Editing a helical minibinder against a Sphingobacteriaceae protein

The target is a carboxypeptidase regulatory-like domain-containing protein from Sphingobacteriaceae, possibly a single domain of it: MIGIGAVLHEEISDYYIIPEIPFLLEERIEENIRHTELELLVTDSETGRAISNAMISLDSINRTAVCDDHGKVIIKEVITGDLILDVIVWGYKASSTEVFLSAWDRNTRHIKMIRNC

The starting design is a minibinder of 75 residues: QRSRREIRLMMRMFKRFLKQHYGIDVDDEGKSALELLEELEEAFEESDMSESTAQYYMNFAKELKEEAKELEEEQ

Predicted structure:
Amino acid sequence: MIGIGAVLHEEISDYYIIPEIPFLLEERIEENIRHTELELLVTDSETGRAISNAMISLDSINRTAVCDDHGKVIIKEVITGDLILDVIVWGYKASSTEVFLSAWDRNTRHIKMIRNC
Amino acid sequence: QRSRREIRLMMRMFKRFLKQHYGIDVDDEGKSALELLEELEEAFEESDMSESTAQYYMNFAKELKEEAKELEEEQ
């Protein structure tokens, strides 16, 4: 939802008519409704330390990822909407949470893993 | 200690992860931990997986199979 601001610097004559906002919003909505990014941070719930190599799955859309050495991963081109986010890590209880991914918001999630004693 | 339901869920999640992320098919039914680990080791050597990553997944699989066996023996 951008670009309109850059185009709206109207020094104006009638020749500088900005495209209708409804049309621009419609095209951006259609594109963003399809895909977004999901940024994850995975940490130990007791210590707050990052967990590397956490195995990430968005099973309903057949997507996977692995956290880096900082406990982070960015999953690009993820369909928007309600998804189940599965996280498994050696030594921790499985985490399975519902997440809603929006085309218009920054989708950042912090997953705090509970040790399997 | 994990419950039986959690162990089954984690093994399912692990098997799907390996298939989706690395293209590795895992069939753990009817196999001992040793049999599964031998098959995983061969599959991991054929992949682009680093040795440390492979060992991490091997340890994960071993733990799940051992925990499952312990729960079966408690019945």
């Amino acid at each position: 939802m951008i670009g309109i601001g850059a185009v709206l610097h109207e020094e104006i004559s009638d020749y500088y008519i900005i495209p209708e906002i409804p049309f621009l919003l419609e095209e951006r909505i259609e594109e963003n409704i399809r895909h977004t990014e999901l940024e994850l941070l995975v940490t130990d719930s007791e210590t707050g330390r990052a967990i590397s190599n956490a195995m990430i799955s968005l099973d309903s859309i057949n997507r996977t990822a692995v956290c880096d050495d900082h406990g982070k991963v960015i999953i690009k081109e993820v369909i928007t909407g309600d998804l189940i986010l599965d996280v498994i890590v050696w030594g921790y209880k499985a985490s399975s949470t519902e997440v809603f991914l929006s085309a218009w918001d920054r989708n950042t999630r912090h997953i705090k893993m509970i040790r399997n004693c | 200690q994990r419950s039986r339901r959690e162990i089954r869920l984690m093994m399912r999640m692990f098997k799907r992860f390996l298939k989706q992320h690395y293209g590795i098919d895992v069939d753990d039914e009817g196999k001992s931990a040793l049999e599964l680990l031998e098959e995983l080791e061969e599959a991991f050597e054929e992949s682009d997986m680093s040795e440390s990553t492979a060992q991490y997944y091997m340890n994960f699989a071993k733990e799940l199979k051992e925990e499952a066996k312990e729960l079966e023996e408690e019945q």

The site on the target combines strand residues, including Met55, Thr64, Val66 and Ile88, with a loop that carries Trp90, Tyr92 and Ala94. The binder's first helix lies against the strands, its third helix meets target Met55 and Trp90, and its N-terminal loop reaches target Tyr92 and Asn116. All structures and outcomes here come from a predictive model, and real binding may differ. Each variant is made from the running best, initially the starting design, and compared with it.

The first variant changes phenylalanine 14 to arginine and phenylalanine 60 to tyrosine. Both original rings touch target Met55, and Phe60 also meets target Ile88, Val89 and Trp90. The pair is predicted to impair binding severely. No reliable complex emerges, perhaps because a charge and a hydroxyl suit this nonpolar patch poorly.

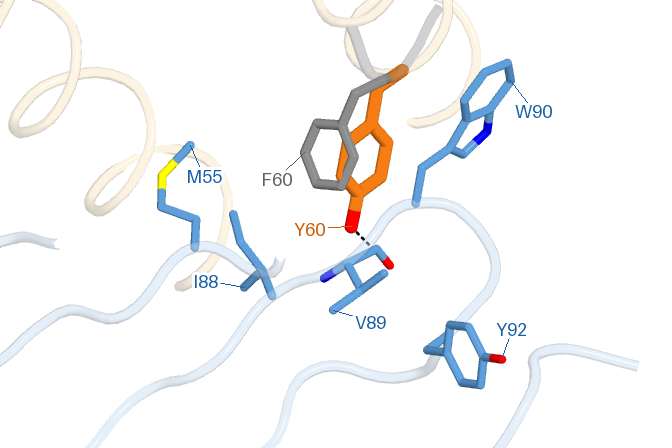
Phenylalanine 60 to tyrosine near target Met55, Ile88 and Trp90, with the old side chain gray, the new one orange and target residues blue. Only one of the repeated predictions is pictured each time, with dashes for its possible hydrogen bonds; only those that persist from model to model count as bonds in the text.

Binder Phe17 rests on target Met55, Thr64 and Val66, while binder His21 lies along target Thr64 to Val66 and hydrogen bonds to the threonine. Changing phenylalanine 17 to tryptophan and histidine 21 to serine greatly impairs predicted binding. The binder's placement becomes uncertain; the larger ring may crowd the strands, or serine may fall short of them.

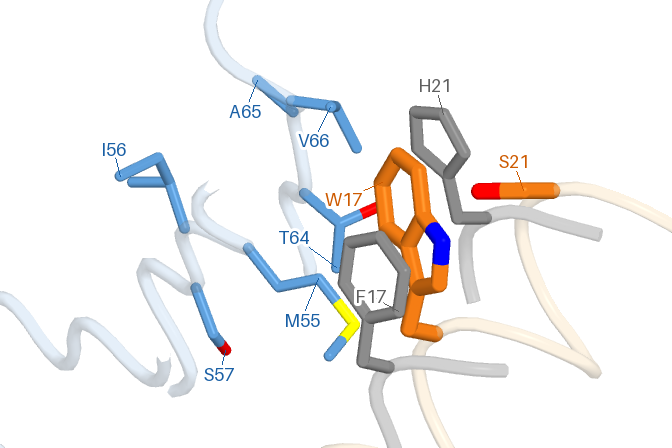
Phenylalanine 17 to tryptophan and histidine 21 to serine, beside target Met55, Thr64 and Val66.

Phenylalanine 17 to tryptophan is next paired with glutamate 63 to glutamine, replacing a residue that leans on and hydrogen bonds to target Trp90. Binding is again predicted to be much impaired, with no dependable pose. Suspicion falls on the shared tryptophan edit, although neither variant isolates it.

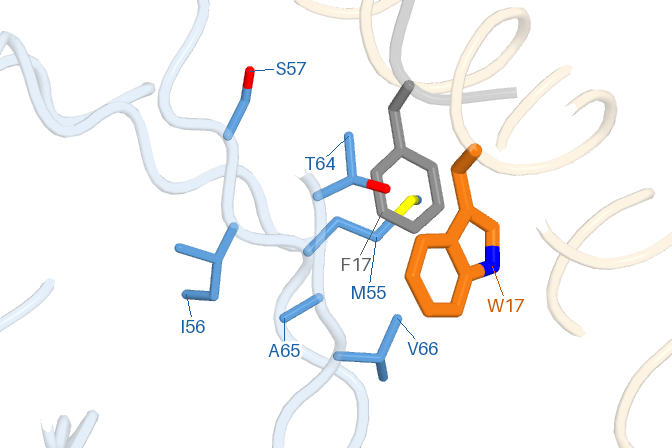
Phenylalanine 17 to tryptophan, facing target Met55, Ser57 and Thr64.

Near the binder's N-terminus, glutamine 1 to asparagine and glutamate 6 to tyrosine replace residues that only graze target Asn116 and Lys93, respectively. The prediction is a large impairment. Asn1 meets target Cys117, and Tyr6 hydrogen bonds to the backbone of target Tyr92 and touches target Asn116. Binder Arg2 loses that Asn116 contact, so the tyrosine may compete for its place.

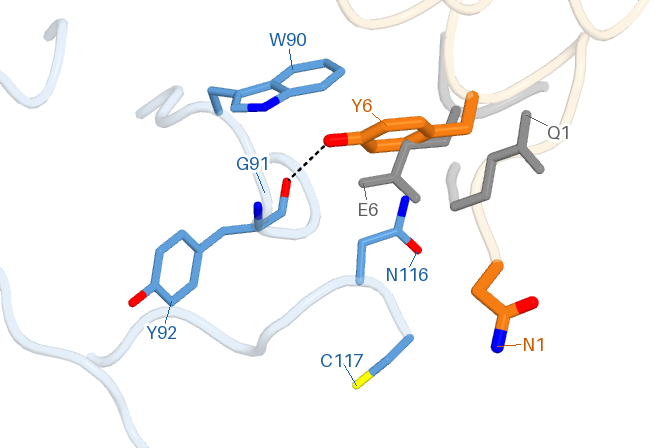
Glutamate 6 to tyrosine and glutamine 1 to asparagine near target Tyr92, Asn116 and Cys117, with the old binder overlaid on the new pose.

Another variant combines methionine 10 to asparagine, at a position covering target Ile88 and Ala94, with phenylalanine 17 to valine. It is predicted to impair binding sharply. Asn10 hardly reaches either partner, while Val17 keeps target Met55 and Thr64 but not Val66. Lost nonpolar cover is a plausible cause.

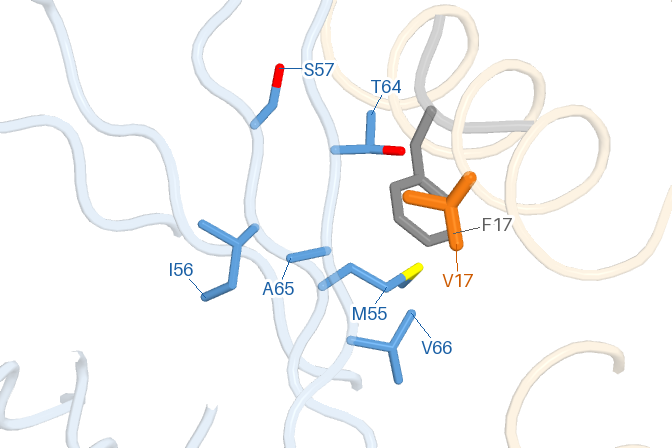
Phenylalanine 17 to valine, opposite target Met55, Thr64 and Val66.

Methionine 10 to phenylalanine and glutamate 63 to lysine alter the partners of target Ile88 and Trp90. Modelled binding is heavily impaired. Phe10 retains the methionine's contacts, and Lys63 still touches the tryptophan but makes no hydrogen bond. Lysine's side chain cannot accept one from the indole NH, which may contribute.

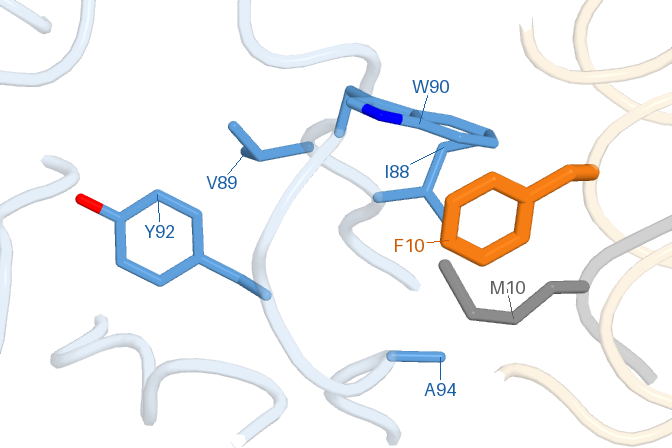
Methionine 10 to phenylalanine, beside target Ile88 and Ala94.

The lightly engaged binder positions 1 and 6 change again, now glutamine 1 to methionine and glutamate 6 to lysine. This is predicted to impair binding greatly. There is no trustworthy pose to explain why, although the charge reversal near target Lys93 could be repulsive.

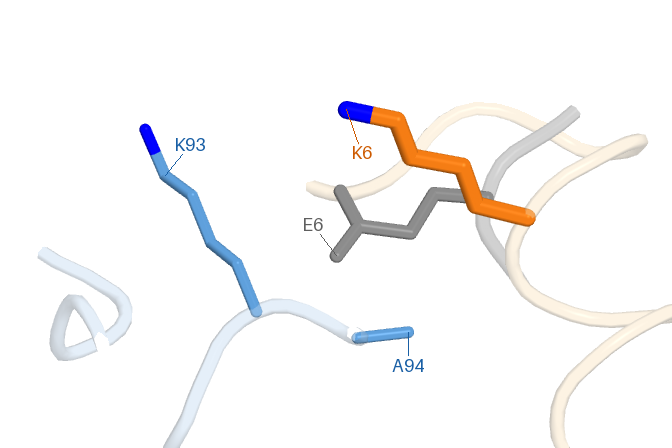
Glutamate 6 to lysine, near target Lys93 and Ala94.

Binder Arg2 hydrogen bonds to the backbone of target Tyr92 and touches target Asn116. Arginine 2 to aspartate, made together with phenylalanine 17 to tyrosine over the strands, strongly impairs predicted binding and leaves the complex ill defined. Aspartate cannot donate arginine's hydrogen bond, and the added hydroxyl may lack room.

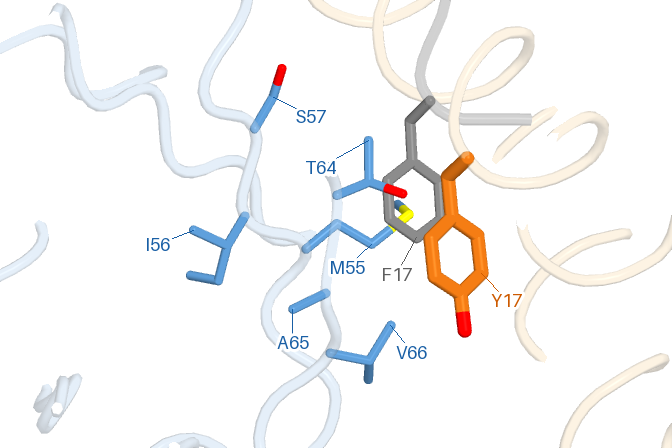
Phenylalanine 17 to tyrosine, facing target Met55, Thr64 and Val66.

Phenylalanine 17 to valine returns, this time with glutamate 63 to aspartate, shortening side chains that face the target's strands and Trp90. The pair is predicted to improve binding greatly and becomes the running best. Val17 touches target Met55 and Thr64, and Asp63 keeps the hydrogen bond to target Trp90. Binder Glu6, Arg12 and Met13 gain contacts with target Ala94, Asp59 and Ser57, respectively. A smaller residue 17 may let the helix settle, though the edits share the credit. The earlier valine variant differed in having Asn10 and Glu63, so context matters.

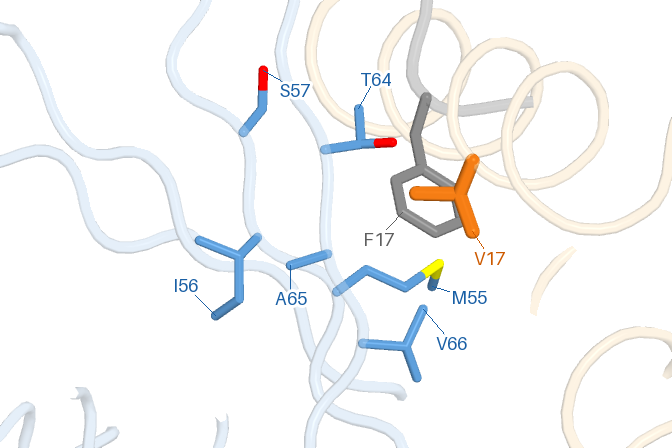
Phenylalanine 17 to valine, beside target Met55, Ser57 and Thor64.

With Val17 and Asp63 carried forward, the next edits are leucine 9 to valine and asparagine 59 to arginine. The leucine brushes target Asp86 and Ala94, and the asparagine rests on target Trp90. A large impairment of binding is predicted. Neither replacement holds a lasting contact, suggesting that these flanking interactions are useful.

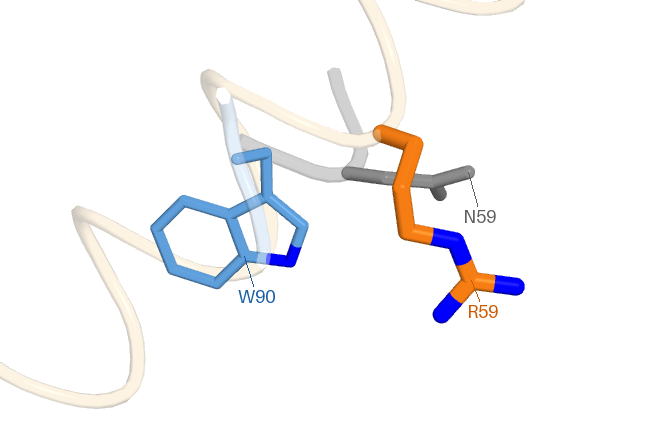
Asparagine 59 to arginine, near target Trp90.

Arginine 2 to tyrosine and phenylalanine 60 to methionine replace two partners of the target's Trp90 loop. Together they are predicted to impair binding. Tyr2 engages that loop broadly, with hydrogen bonds to the backbone of target Gly91 and Tyr92, but Met60 loses target Ile88 and Val89. Gains at the edge apparently fail to offset losses in the center.

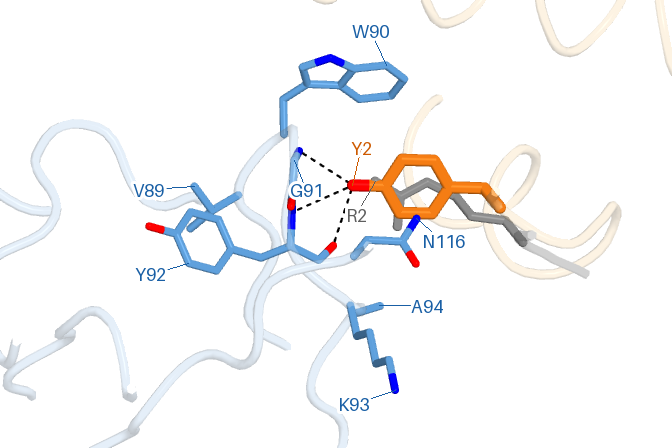
Arginine 2 to tyrosine, beside target Trp90, Gly91, Tyr92 and Asn116.

Asparagine 59 to threonine then accompanies phenylalanine 60 to methionine, at adjacent positions touching target Trp90. Computed binding is severely impaired. Thr59 makes no steady contact, and Met60 again reaches only target Met55 and Trp90. A flexible chain seems to cover this patch less well than a flat ring.

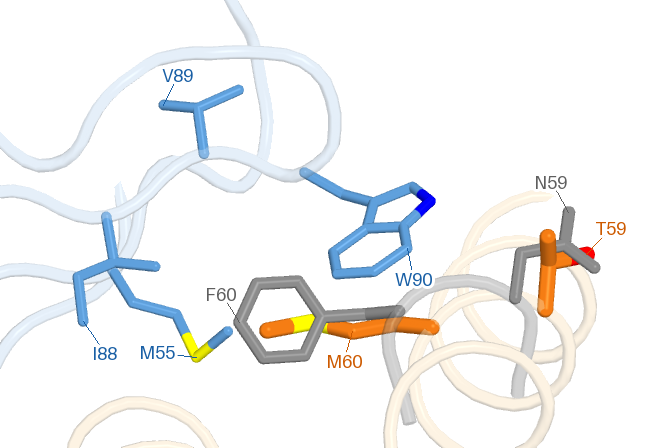
Phenylalanine 60 to methionine and asparagine 59 to threonine, near target Met55, Ile88 and Trp90.

In the first helix, leucine 9 to methionine changes a marginal contact, and valine 17 to isoleucine enlarges the residue on target Met55 and Thr64. The variant is predicted to impair binding. Met9 only skims target Ala94, while Ile17 adds target Val66. The contacts do not explain the decline, though extra bulk at position 17 might.

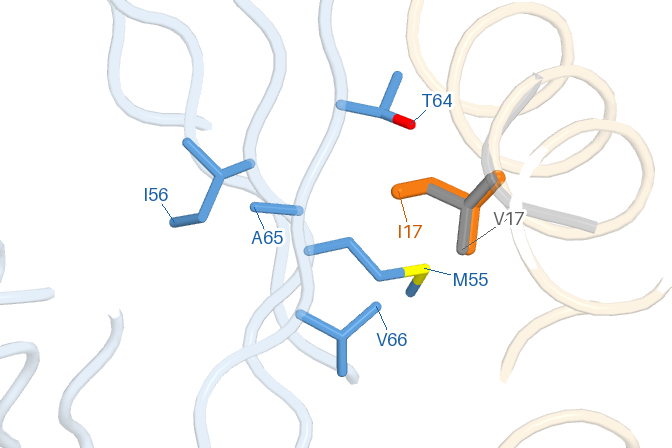
Valine 17 to isoleucine, opposite target Met55, Thr64 and Val66.

In the running best, Glu6 hydrogen bonds to the backbone of target Ala94, and Gln20 to both backbone and side chains of target Asn62 and Thr64. Glutamate 6 to glutamine with glutamine 20 to valine greatly impairs predicted binding. Gln6 disengages and Val20 scarcely reaches target Thr64, so the missing hydrogen bonds are a likely cause.

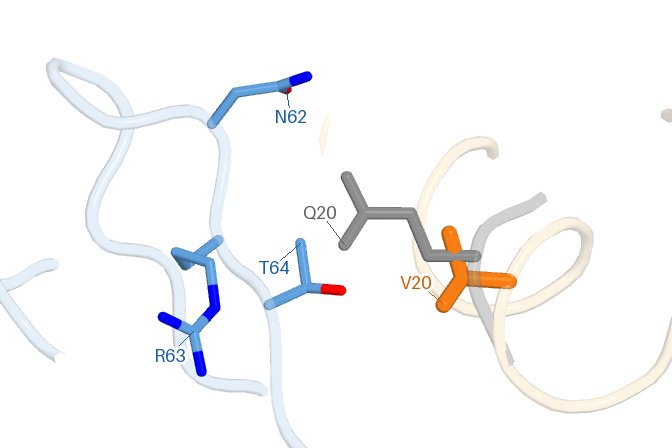
Glutamine 20 to valine, beside target Asn62, Arg63 and Thr64.

Glutamate 6 to arginine and phenylalanine 14 to tryptophan change the residues on target Ala94 and Met55. Binding is expected to be strongly impaired, and no convincing arrangement is found. Positive charge near target Lys93 or crowding at target Met55 could be responsible.

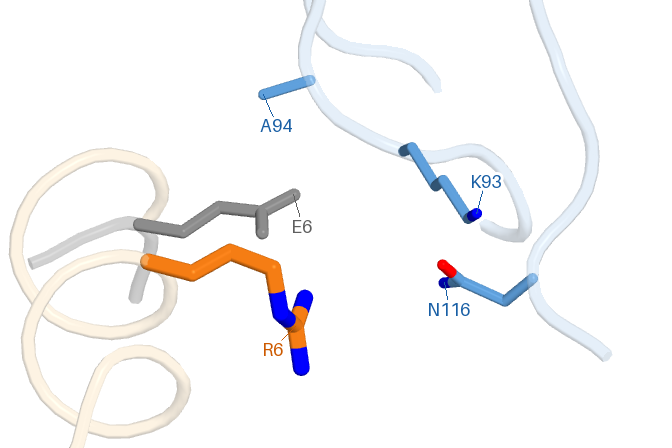
Glutamate 6 to arginine, near target Lys93, Ala94 and Asn116.

Binder Met13 spans two target strands, touching Ile56, Ser57 and Asp86 to Ile88. Methionine 13 to phenylalanine, combined with glutamate 6 to tyrosine beside target Ala94, is predicted to impair binding severely. The pose is unreliable. A rigid ring may not fit where methionine bends, but Tyr6 also appeared in an earlier unfavorable variant.

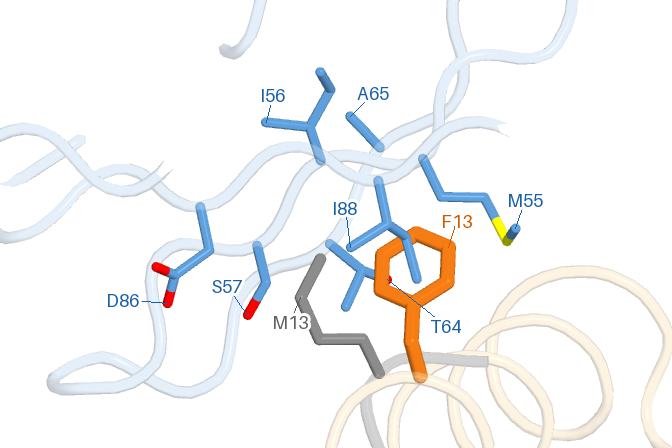
Methionine 13 to phenylalanine near target Ser57, Asp86 and Ile88, with the variant overlaid on the earlier design's pose.

Valine 17 to threonine and aspartate 63 to phenylalanine revisit the contacts with target Met55, Thr64 and Trp90. The predicted effect is impaired binding. Thr17 keeps only the methionine, and Phe63 lies against the tryptophan without a hydrogen bond. Either added polarity at position 17 or the lost acceptor at 63 could account for this.

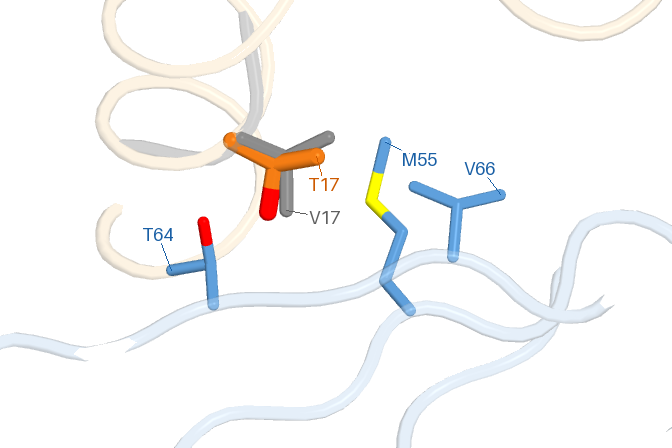
Valine 17 to threonine, facing target Met55, Thr64 and Val66.

Binder Gln1 has no stable partner, whereas Arg16 forms a salt bridge with target Asp59, hydrogen bonds to target Asn62 and touches target Thr64. Glutamine 1 to serine with arginine 16 to glutamine is predicted to improve binding, giving a new running best. Ser1 stays free, and Gln16 rests against target Ile61 and Thr64. The salt bridges from binder positions 12 and 16 both disappear, suggesting that they are dispensable, though the contacts do not clearly explain the gain.

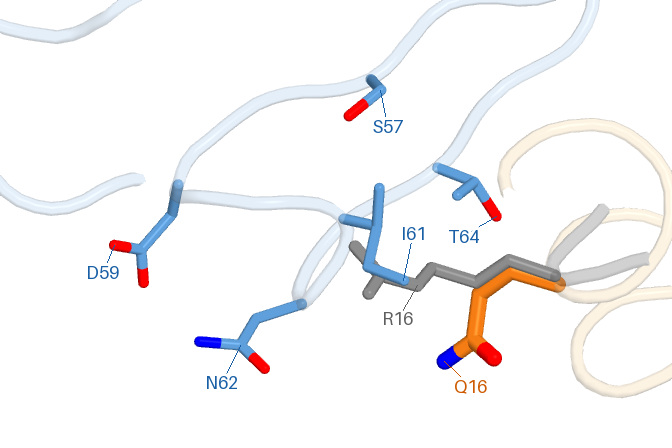
Arginine 16 to glutamine, near target Asp59, Ile61, Asn62 and Thr64.

This variant is the best overall. It carries Ser1, Gln16, Val17 and Asp63, and is predicted to bind far better than the starting design, with a confidently modelled interface.

Its sequence is: SRSRREIRLMMRMFKQVLKQHYGIDVDDEGKSALELLEELEEAFEESDMSESTAQYYMNFAKDLKEEAKELEEEQ

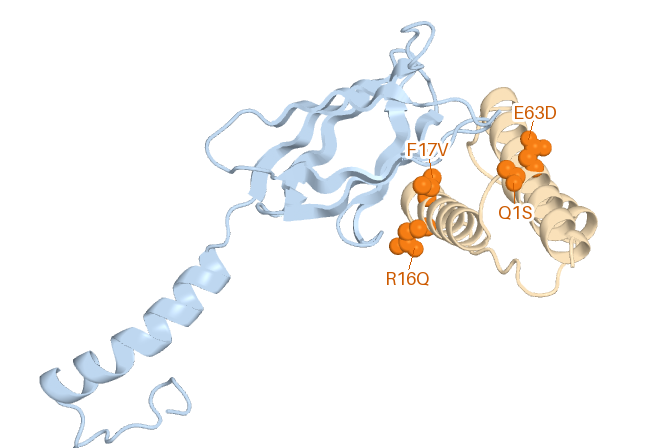
The final complex, with the target pale blue, the binder pale orange and side chains that differ from the start as orange spheres.

Because the edits came in pairs, preferences at single positions remain inferences. The predictions favor a nonpolar center over target Met55, Ile88 and Trp90, with flexible methionines at binder positions 10 and 13, phenylalanines at 14 and 60, and a compact valine at 17. Binder Tyr56 and Tyr57 also cover this surface but were never varied. Around the center, the favored design places hydrogen bonding side chains: Arg2 and Glu6 to the backbone of target Tyr92 and Ala94, Gln20 and His21 to target Thr64, and Asp63 to target Trp90, with binder Asn59 alongside. A neutral glutamine serves at binder position 16.

The predictions argue against larger rings at binder positions 13, 14 and 17, a positive or aromatic residue at 6, reduced cover of target Ile88, and giving up the hydrogen bonds from binder positions 20 and 63. They favor a close fit with those bonds intact over simply adding contacts.